The target is a polyketide synthase from Streptomyces.

Target sequence: MAYVNRPGIADAAHVVTTEQILDDIRERHPQHPQIAAITRIARTVGVTTRRFVRPLADVARTEEFQPRNERAFGDVCALAEHAGKQALKEAGIEPSDIGALITFHATGLAIPGLDVHLVQALDLPQTVTRIPLTQVACAGGAQALGLAASLVRPARPVLVAGAEALSSVYQHTDTGLPSMIYKMLFGDGGAAAVVSVEPLQQPGLHIDDTWTYVHRDNGQPTEHYYKLRADRYGYHFDSTRAAVTAVSQVVPRLPWLADGWQPSFGIIHPGSPRILDLVTEAGGCPNEALVHSRASLAEDGNVGGTAVLRVLARTHDAPPPDGAEGLLFGVGPGFCAAASRVRWTAARRPDQM

Starting minibinder: SRERLREVLREYFERFVGDQDAIDSLDDVDFDDVDEDDADDVVSYYEQGDYNLNMLDIIVRILEKNGIDDDIIDLVAKVGYEVYMYRN

In silico complex, binder last:
């Protein structure tokens, strides 16, 4: 039993439209054999804007791996630090109160990683328990929340903090259509939240149960769904077409659905419009529960593991009724899922105490 | 061939797109003006059950050249991308 206090959000500074990305693709690849399809698909991906830490012209430059990766890690650190400071403020606690730190990021490969950096940057206890999630990718935020629910104790809140600089994988040296689609989906950002046994501040989100799952389709290898490829220009996140359809196979496995459970709101990883469609089509939640997840995709793009916390922030802006039950759901490479059965606690009005 | 292309696109639109305005829009396509290699490619992809993105690109180009409404082309592109994703 755990409680997620209002998240902290770090927004990257440069708003970039899908049309600007399409113009960049057309300028760099005017002879692409599938440019007509790319142009039309861009209008249907459900992303209007996203944010990058740098202007698109800088993001789109060809650059070798080492300087690109070093910059991406710096950006991840800055975004996660900003979000972490806001999350501590939203929870109304001091850094010294944090008993464990869970970090997540899949961009900006580094040793030492984000967890070590944040101990210093946020002035956390030097003895804080640290759990870095660097290989969970888009499931990172959902898995970190579930793990935090297992770690939290009275007087021992957990800070969950992560960021992605997915603009660092925006590379014109990859002309494949999946790479072109990712250019239209990905965004940068950071997010954090304080998880506690009891509410530190209201409103917020109770975690009533958690679930993690590794999906394999009758002996299919993990690269059937997702592969990390590397070259001199960096890492390439090669999600296969099977990764999207695996959502429809995983959602029916949610243990709560067997009992006829029907969540009224959703905090669903906004990885693509198809992922969101498949969650509702497979019976995970009703379509109206996806309103904040769809808005996050449209305005922020796919921000990796941070996105579920950013959807939670949107839920705070237009909350469900007190006591409403919801599904929190993230997916990532493996094919993996991390889910929580959650419940909304509305704010009490101060003048009605 | 171009002659077979009309049948293939009608079948494809009926099977996957399902929108009657989109199906009817094929009456506005001048199939005699379609590049023969493009026509042969689309027919071959369809008959092999390989609904790939090159097939979709050719279909989009045919519709654009014939002045088909943007709303119809966008629907066809959305569905074609979904068909591509689901086949695997």
């Amino acid at each position: 039993m755990a409680y997620v206090n209002r998240p902290g959000i770090a927004d990257a500074a440069h708003v970039v439209t899908t049309e600007q990305i399409l113009d960049d693709i057309r300028e760099r690849h005017p002879q692409h054999p599938q440019i007509a399809a790319i142009t039309r698909i861009a209008r249907t991906v459900g992303v209007t804007t996203r944010r990058f830490v740098r202007p698109l012209a800088d993001v789109a430059r060809t650059e070798e791996f080492q300087p690109r990766n070093e910059r991406a890690f710096g950006d991840v650190c800055a975004l996660a630090e900003h979000a972490g400071k806001q999350a501590l403020k939203e929870a109304g606690i001091e850094p010294s109160d944090i008993g464990a730190l869970i970090t997540f990021h899949a961009t900006g490969l580094a040793i030492p990683g984000l967890d070590v950096h944040l101990v210093q940057a946020l002035d956390l206890p030097q003895t804080v328990t640290r759990i870095p999630l660097t290989q969970v990718a888009c499931a990172g935020g959902a898995q970190a929340l579930g793990l935090a629910a297992s770690l939290v104790r009275p007087a021992r809140p957990v800070l969950v903090a992560g960021a992605e600089a997915l603009s660092s994988v925006y590379q014109h040296t990859d002309t494949g259509l999946p790479s072109m689609i990712y250019k239209m989906l990905f965004g940068d950002g950071g997010a954090a939240a304080v998880v506690s046994v009891e509410p530190l501040q209201q409103p917020g989100l109770h975690i009533d149960d958690t679930w993690t799952y590794v999906h394999r389709d009758n002996g299919q290898p993990t690269e059937h769904y997702y592969k990390l490829r590397a070259d001199r220009y960096g890492y390439h996140f090669d999600s296969t077409r099977a990764a999207v359809t695996a959502v429809s196979q995983v959602v029916p496995r949610l243990p709560w659905l067997a009992d006829g459970w029907q969540p009224s709101f959703g905090i669903i990883h906004p990885g693509s419009p198809r992922i969101l469609d498949l969650v509702t089509e497979a019976g995970g939640c009703p379509n109206e529960a996806l309103v904040h997840s769809r808005a996050s995709l449209a305005e922020d793009g796919n921000v990796g593991g941070t996105a579920v916390l950013r959807v939670l922030a949107r839920t705070h802006d237009a909350p469900p009724p007190d006591g409403a039950e919801g599904l929190l759901f993230g997916v990532g490479p493996g094919f993996c899922a991390a889910a929580s059965r959650v419940r909304w606690t509305a704010a009490r009005r101060p003048d009605q105490m | 061939s171009r002659e077979r292309l009309r049948e293939v696109l009608r079948e494809y639109f009926e099977r996957f797109v399902g929108d009657q305005d989109a199906i009817d829009s094929l009456d506005d396509v001048d199939f005699d003006d379609v590049d023969e290699d493009d026509a042969d490619d689309v027919v071959s992809y369809y008959e092999q059950g390989d609904y790939n993105l090159n097939m979709l690109d050719i279909i989009v180009r045919i519709l654009e050249k014939n002045g088909i409404d943007d709303d119809i082309i966008d629907l066809v592109a959305k569905v074609g991308y979904e068909v591509y994703m689901y086949r695997n």

All structures and binding changes described here are computed predictions, and none has been checked by measurement.

What happens when binder Val60 and Asn88 both change to His? Val60, in helix 4, rests against target Ala36 and Arg40, while Asn88, at the chain's end, hydrogen-bonds to target Arg241.

Prediction: Binding is much weaker, and the candidate finds no reliable placement. Histidine may be too bulky or polar for the valine's spot, but the effects of the two swaps cannot be separated.

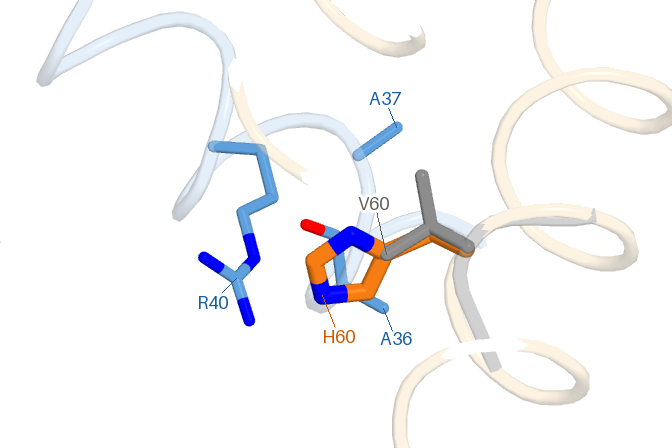
Val60 to His is overlaid on the earlier pose, with the old side chain gray, the new one orange, and target Ala36, Ala37 and Arg40 blue. The close-ups each come from a single predicted structure, whose polar contacts are dashed; the discussion ignores those that don't recur across predictions.

How does the binder fare with Val60 to Gly plus Arg61 to Ala? Both original residues touch target Ala36, and Val60 also meets target Arg40.

Prediction: Affinity falls sharply, with no well-defined complex. Both swaps remove packing surface, and glycine may also loosen the helix.

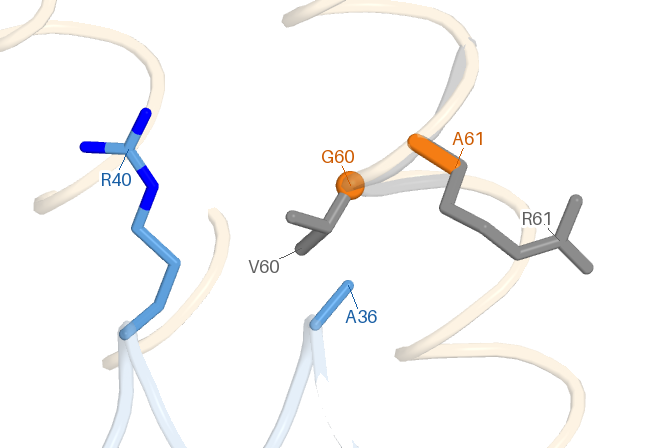
Val60 to Gly and Arg61 to Ala are overlaid on the earlier pose beside target Ala36 and Arg40.

What does Asp57 to Tyr do? This aspartate in binder helix 4 lies against target Gln34 and Ala37 and hydrogen-bonds to the target backbone at Ala36 and Ala37.

Prediction: Binding is weaker. Tyrosine touches target Gln34, Ala37 and Ile38, but the backbone bonds vanish and nearby packing shifts, with binder Val60 and Arg61 leaving target Ala36. The new contacts probably cannot repay those losses.

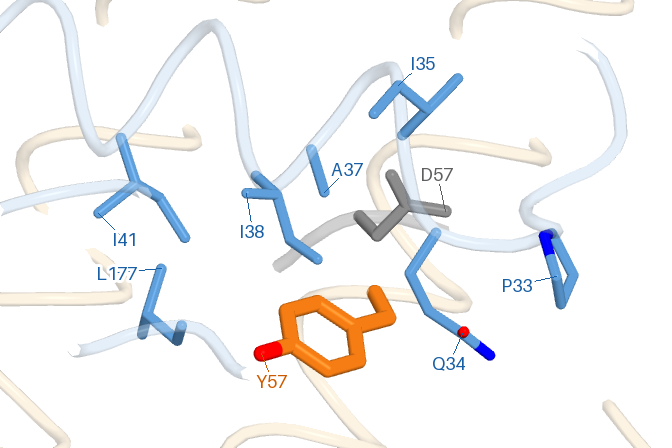
Asp57 to Tyr is shown with target residues including Gln34, Ala37 and Ile38.

And Asp57 to Leu, which replaces the same backbone-bonding aspartate with a nonpolar side chain of similar shape?

Prediction: Affinity falls steeply, and no dependable binding arrangement emerges. Leucine's side chain cannot form hydrogen bonds, which suggests that shape alone is insufficient here.

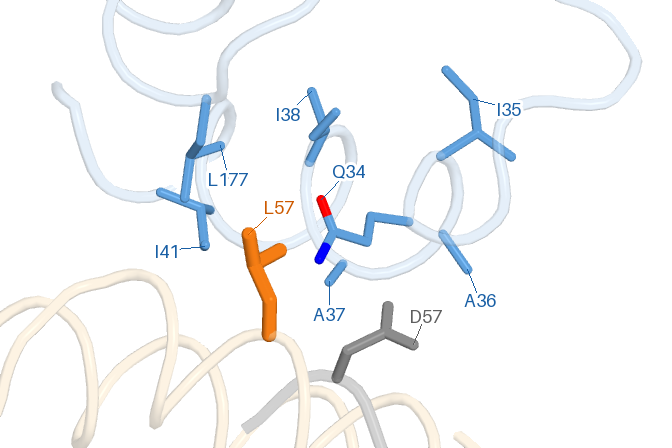
Asp57 to Leu appears near target Gln34, Ala36 and Ala37.

What follows from Asp74 to Val? From binder helix 5, Asp74 forms salt bridges with target Arg40 and Arg43.

Prediction: Binding is far weaker, leaving the binder's position uncertain. Removing a negative charge beside two arginines is the likely cause.

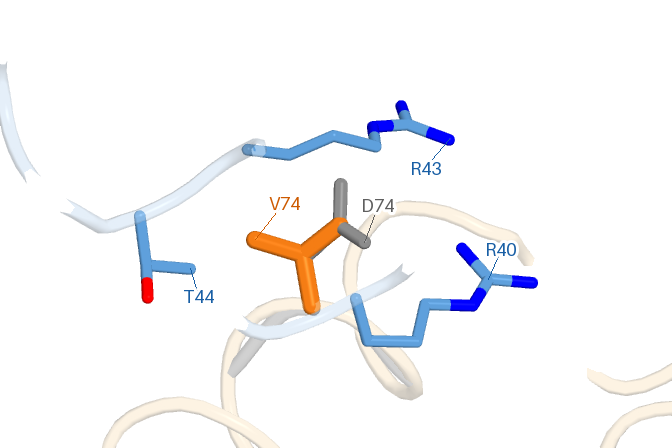
Asp74 to Val is overlaid on the earlier pose with target Arg40, Arg43 and Thr44.

How about Leu53 to Ile? The leucine, in binder helix 4, leans on target Leu177.

Prediction: Affinity rises, and this candidate becomes the working design. Ile53 keeps the Leu177 contact and adds target Gln34, while binder Leu56 now meets target Ala37. Branching closer to the backbone may suit this surface while preserving hydrophobic character.

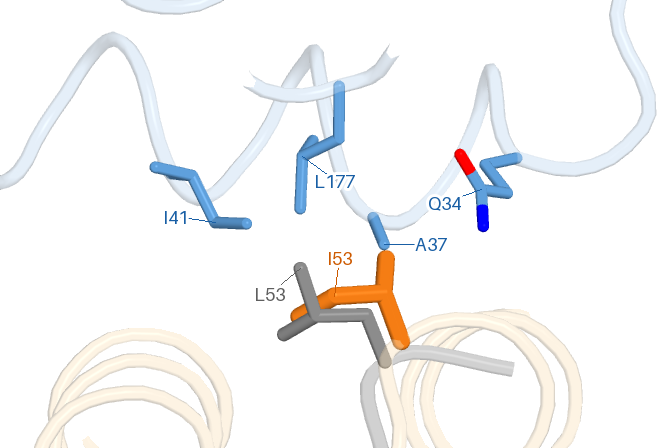
Leu53 to Ile is shown among target Gln34, Ala37, Ile41 and Leu177.

What comes of pairing Arg61 to Gln with Asp74 to Thr? Binder Arg61 touches target Ala36, and binder Asp74 pairs with target Arg40 and Arg43.

Prediction: Binding is much weaker than for the working design. Gln61 only grazes target Ala36, and Thr74 scarcely reaches target Arg40 and Thr44. Target Arg241 loses packing from binder Tyr84 but gains a backbone hydrogen bond with binder Asn88. Lost charge at position 74 would fit the valine result, though either swap could contribute.

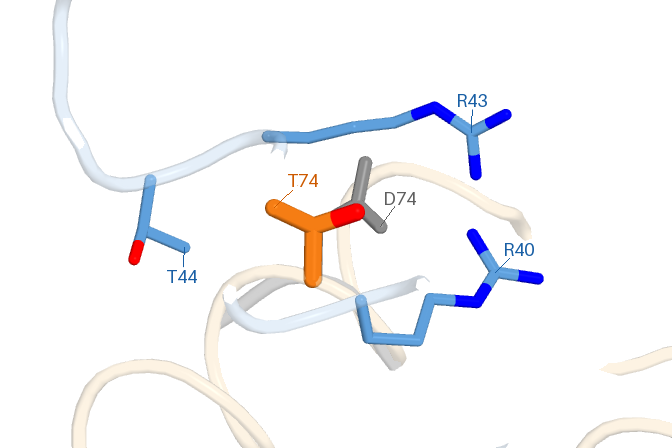
Asp74 to Thr is drawn beside target Arg40, Arg43 and Thr44.

What is the effect of Ile73 to Val? The isoleucine, in binder helix 5, lies against target Arg40.

Prediction: Affinity falls. Valine still touches Arg40, so the contacts offer no clear explanation; being one carbon smaller, it may fit less snugly.

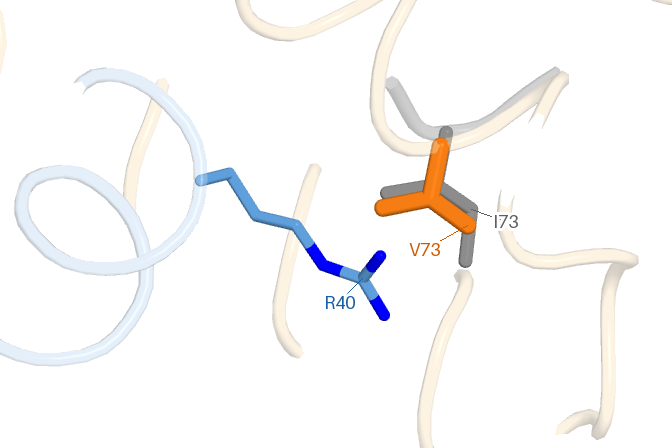
Ile73 to Val appears next to target Arg40.

What if Ile53 to Val comes with Tyr86 to Asn? Binder Ile53 contacts target Gln34 and Leu177, while Tyr86, in binder helix 5, covers target Val244, Thr245 and Arg274.

Prediction: Binding is about the same, and neither swap is kept. Val53 retains both partners, and Asn86 exchanges the ring's packing for a hydrogen bond to target Arg274. Both swaps may be tolerated, or their effects may cancel.

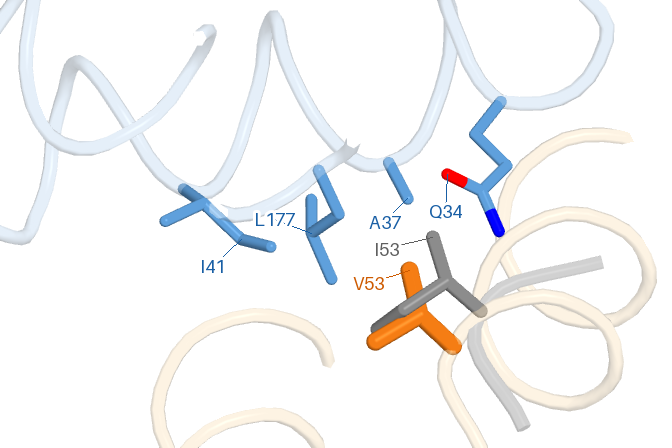
Ile53 to Val is shown with target Gln34, Ala37, Ile41 and Leu177.

How does Ile73 to Pro play out, where the binder's isoleucine rests on target Arg40?

Prediction: There is a large fall in affinity, and the complex has no trustworthy geometry. Proline lacks the backbone hydrogen used in helical bonding and may distort helix 5, besides giving up isoleucine's packing.

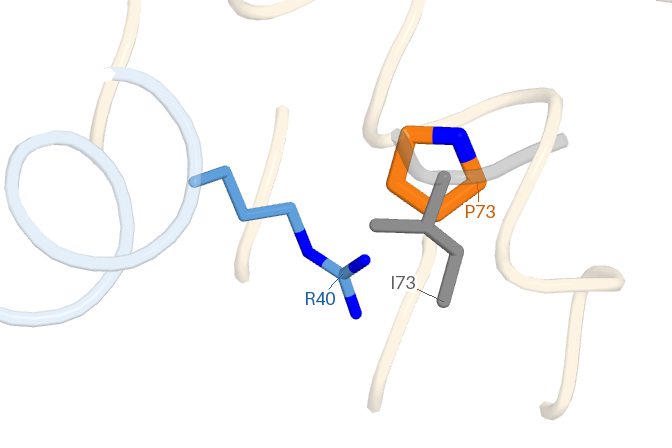
Ile73 to Pro is drawn with target Arg40.

What do Arg61 to Gln and Glu64 to Arg do together? In binder helix 4, Arg61 touches target Ala36, and Glu64 both packs against target Arg40 and forms a salt bridge with it.

Prediction: Binding becomes far weaker, with no convincing docked position. Placing a positive charge beside Arg40 plausibly turns attraction into repulsion, although neither swap is tested alone.

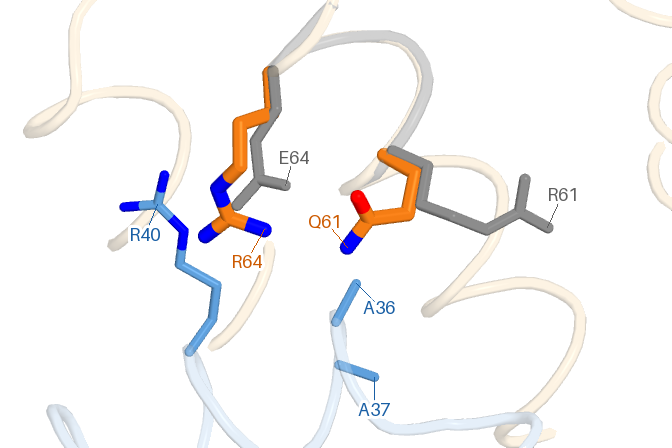
Glu64 to Arg and Arg61 to Gln are overlaid on the earlier pose near target Ala36, Ala37 and Arg40.

What about Ile53 to Phe, at the binder position touching target Gln34 and Leu177?

Prediction: Affinity is essentially unchanged, so Ile53 stays. The ring keeps those partners and adds target Ala37, Ile38 and Ile41. However, binder Asn54 loses its hydrogen bond to target Gln34, and binder Asp57 and Val60 lose packing against target Ala36 and Arg40, respectively. Gains and losses seem to balance.

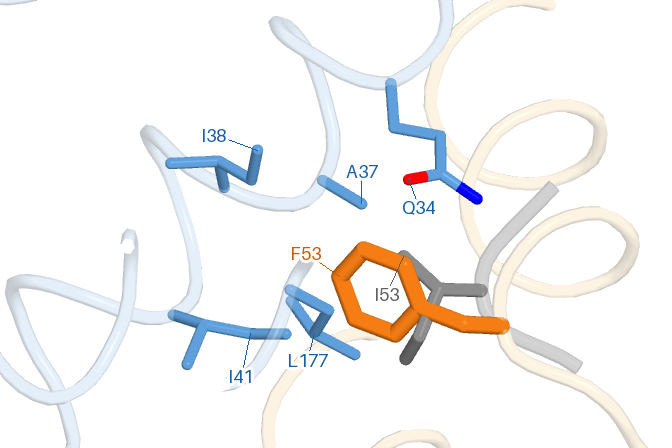
Ile53 to Phe appears among target Gln34, Ala37, Ile38, Ile41 and Leu177.

Where does Asp57 to Met lead? In the working design, Asp57 touches target Gln34, Ala36 and Ala37 and hydrogen-bonds to the backbone of both alanines.

Prediction: Binding is much weaker, and the candidate cannot be placed with confidence. Like tyrosine and leucine, methionine probably cannot reproduce the bonds of a short polar side chain.

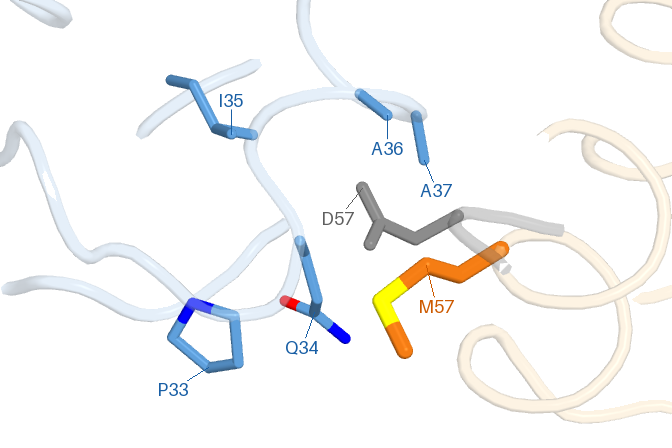
Asp57 to Met is shown beside target Pro33 through Ala37.

What results from Asp57 to Asn with Arg61 to Lys? Binder Asp57 bonds to the target backbone at Ala36 and Ala37, and binder Arg61 rests on that same Ala36.

Prediction: Binding is stronger, and both swaps enter the working design. Asn57 keeps both backbone bonds and adds one to the backbone of target Pro33. Lys61 still touches target Ala36, while binder Asp74 loses its salt bridge to target Arg43. Asparagine's amide can donate as well as accept hydrogen bonds, which may explain the gain, but lysine could share the credit.

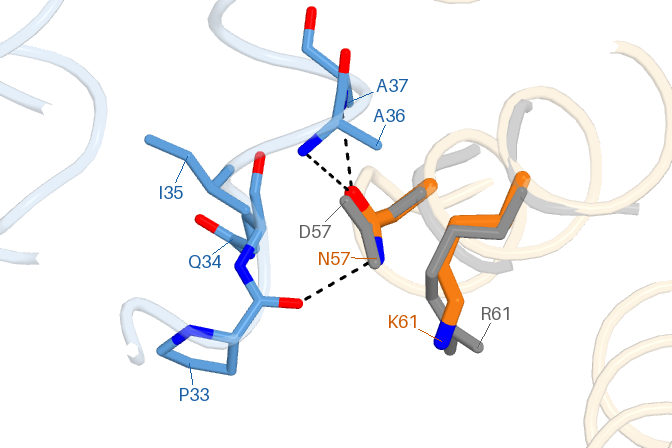
Asp57 to Asn and Arg61 to Lys are drawn with target Pro33 through Ala37.

What does Arg87 to Asp bring? This arginine in the binder's terminal loop has no lasting contact with the target.

Prediction: Affinity holds roughly steady, and the swap is not adopted. Asp87 just brushes target Arg241, and binder Leu56 picks up target Ile41. The new charge is perhaps too loosely positioned to matter.

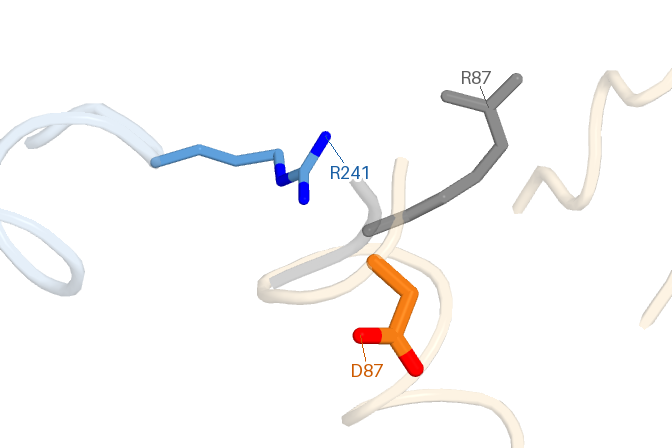
Arg87 to Asp appears near target Arg241.

The best design overall carries Leu53 to Ile, Asp57 to Asn and Arg61 to Lys. Its predicted binding is much stronger than that of the starting minibinder, and its interface is modelled with confidence.

Final sequence: SRERLREVLREYFERFVGDQDAIDSLDDVDFDDVDEDDADDVVSYYEQGDYNINMLNIIVKILEKNGIDDDIIDLVAKVGYEVYMYRN

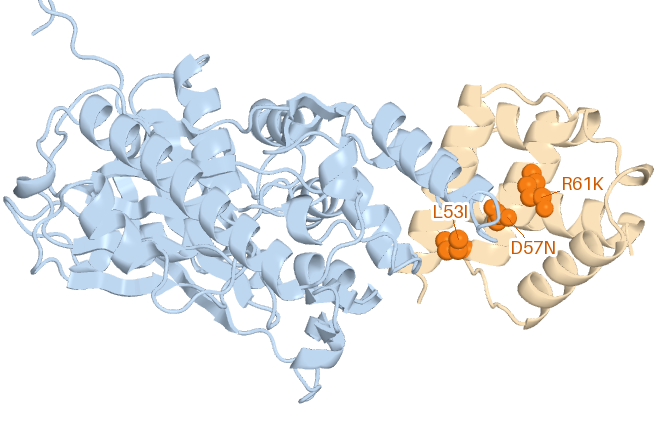
The whole final complex shows the target in pale blue and the binder in pale orange, with side chains that differ from the start as orange spheres.

For this target, the predictions favor a binder whose helices 4 and 5 fit against the stretch from target Pro33 to Thr44. Binder position 57 calls for a short polar side chain that hydrogen-bonds to the target backbone, with Asn57 alongside Lys61 the best combination tried. Position 53 suits a hydrophobic residue facing target Leu177: isoleucine improves on leucine, while the larger phenylalanine adds no clear benefit.

Around target Arg40, the predictions favor keeping the binder's acidic Glu64, Asp70 and Asp74 and its nonpolar Val60 and Ile73, although Asp70 is untested and positions 60 and 64 change only in paired swaps. Farther along, binder Tyr81, Tyr84, Met85 and Tyr86 supply packing, and positions 86 and 87 appear to allow some variation. The predictions argue against large or nonpolar residues at 57, removing or reversing the negative charges near target Arg40, shortening Ile73, and putting proline, or possibly glycine, into the contacting helices.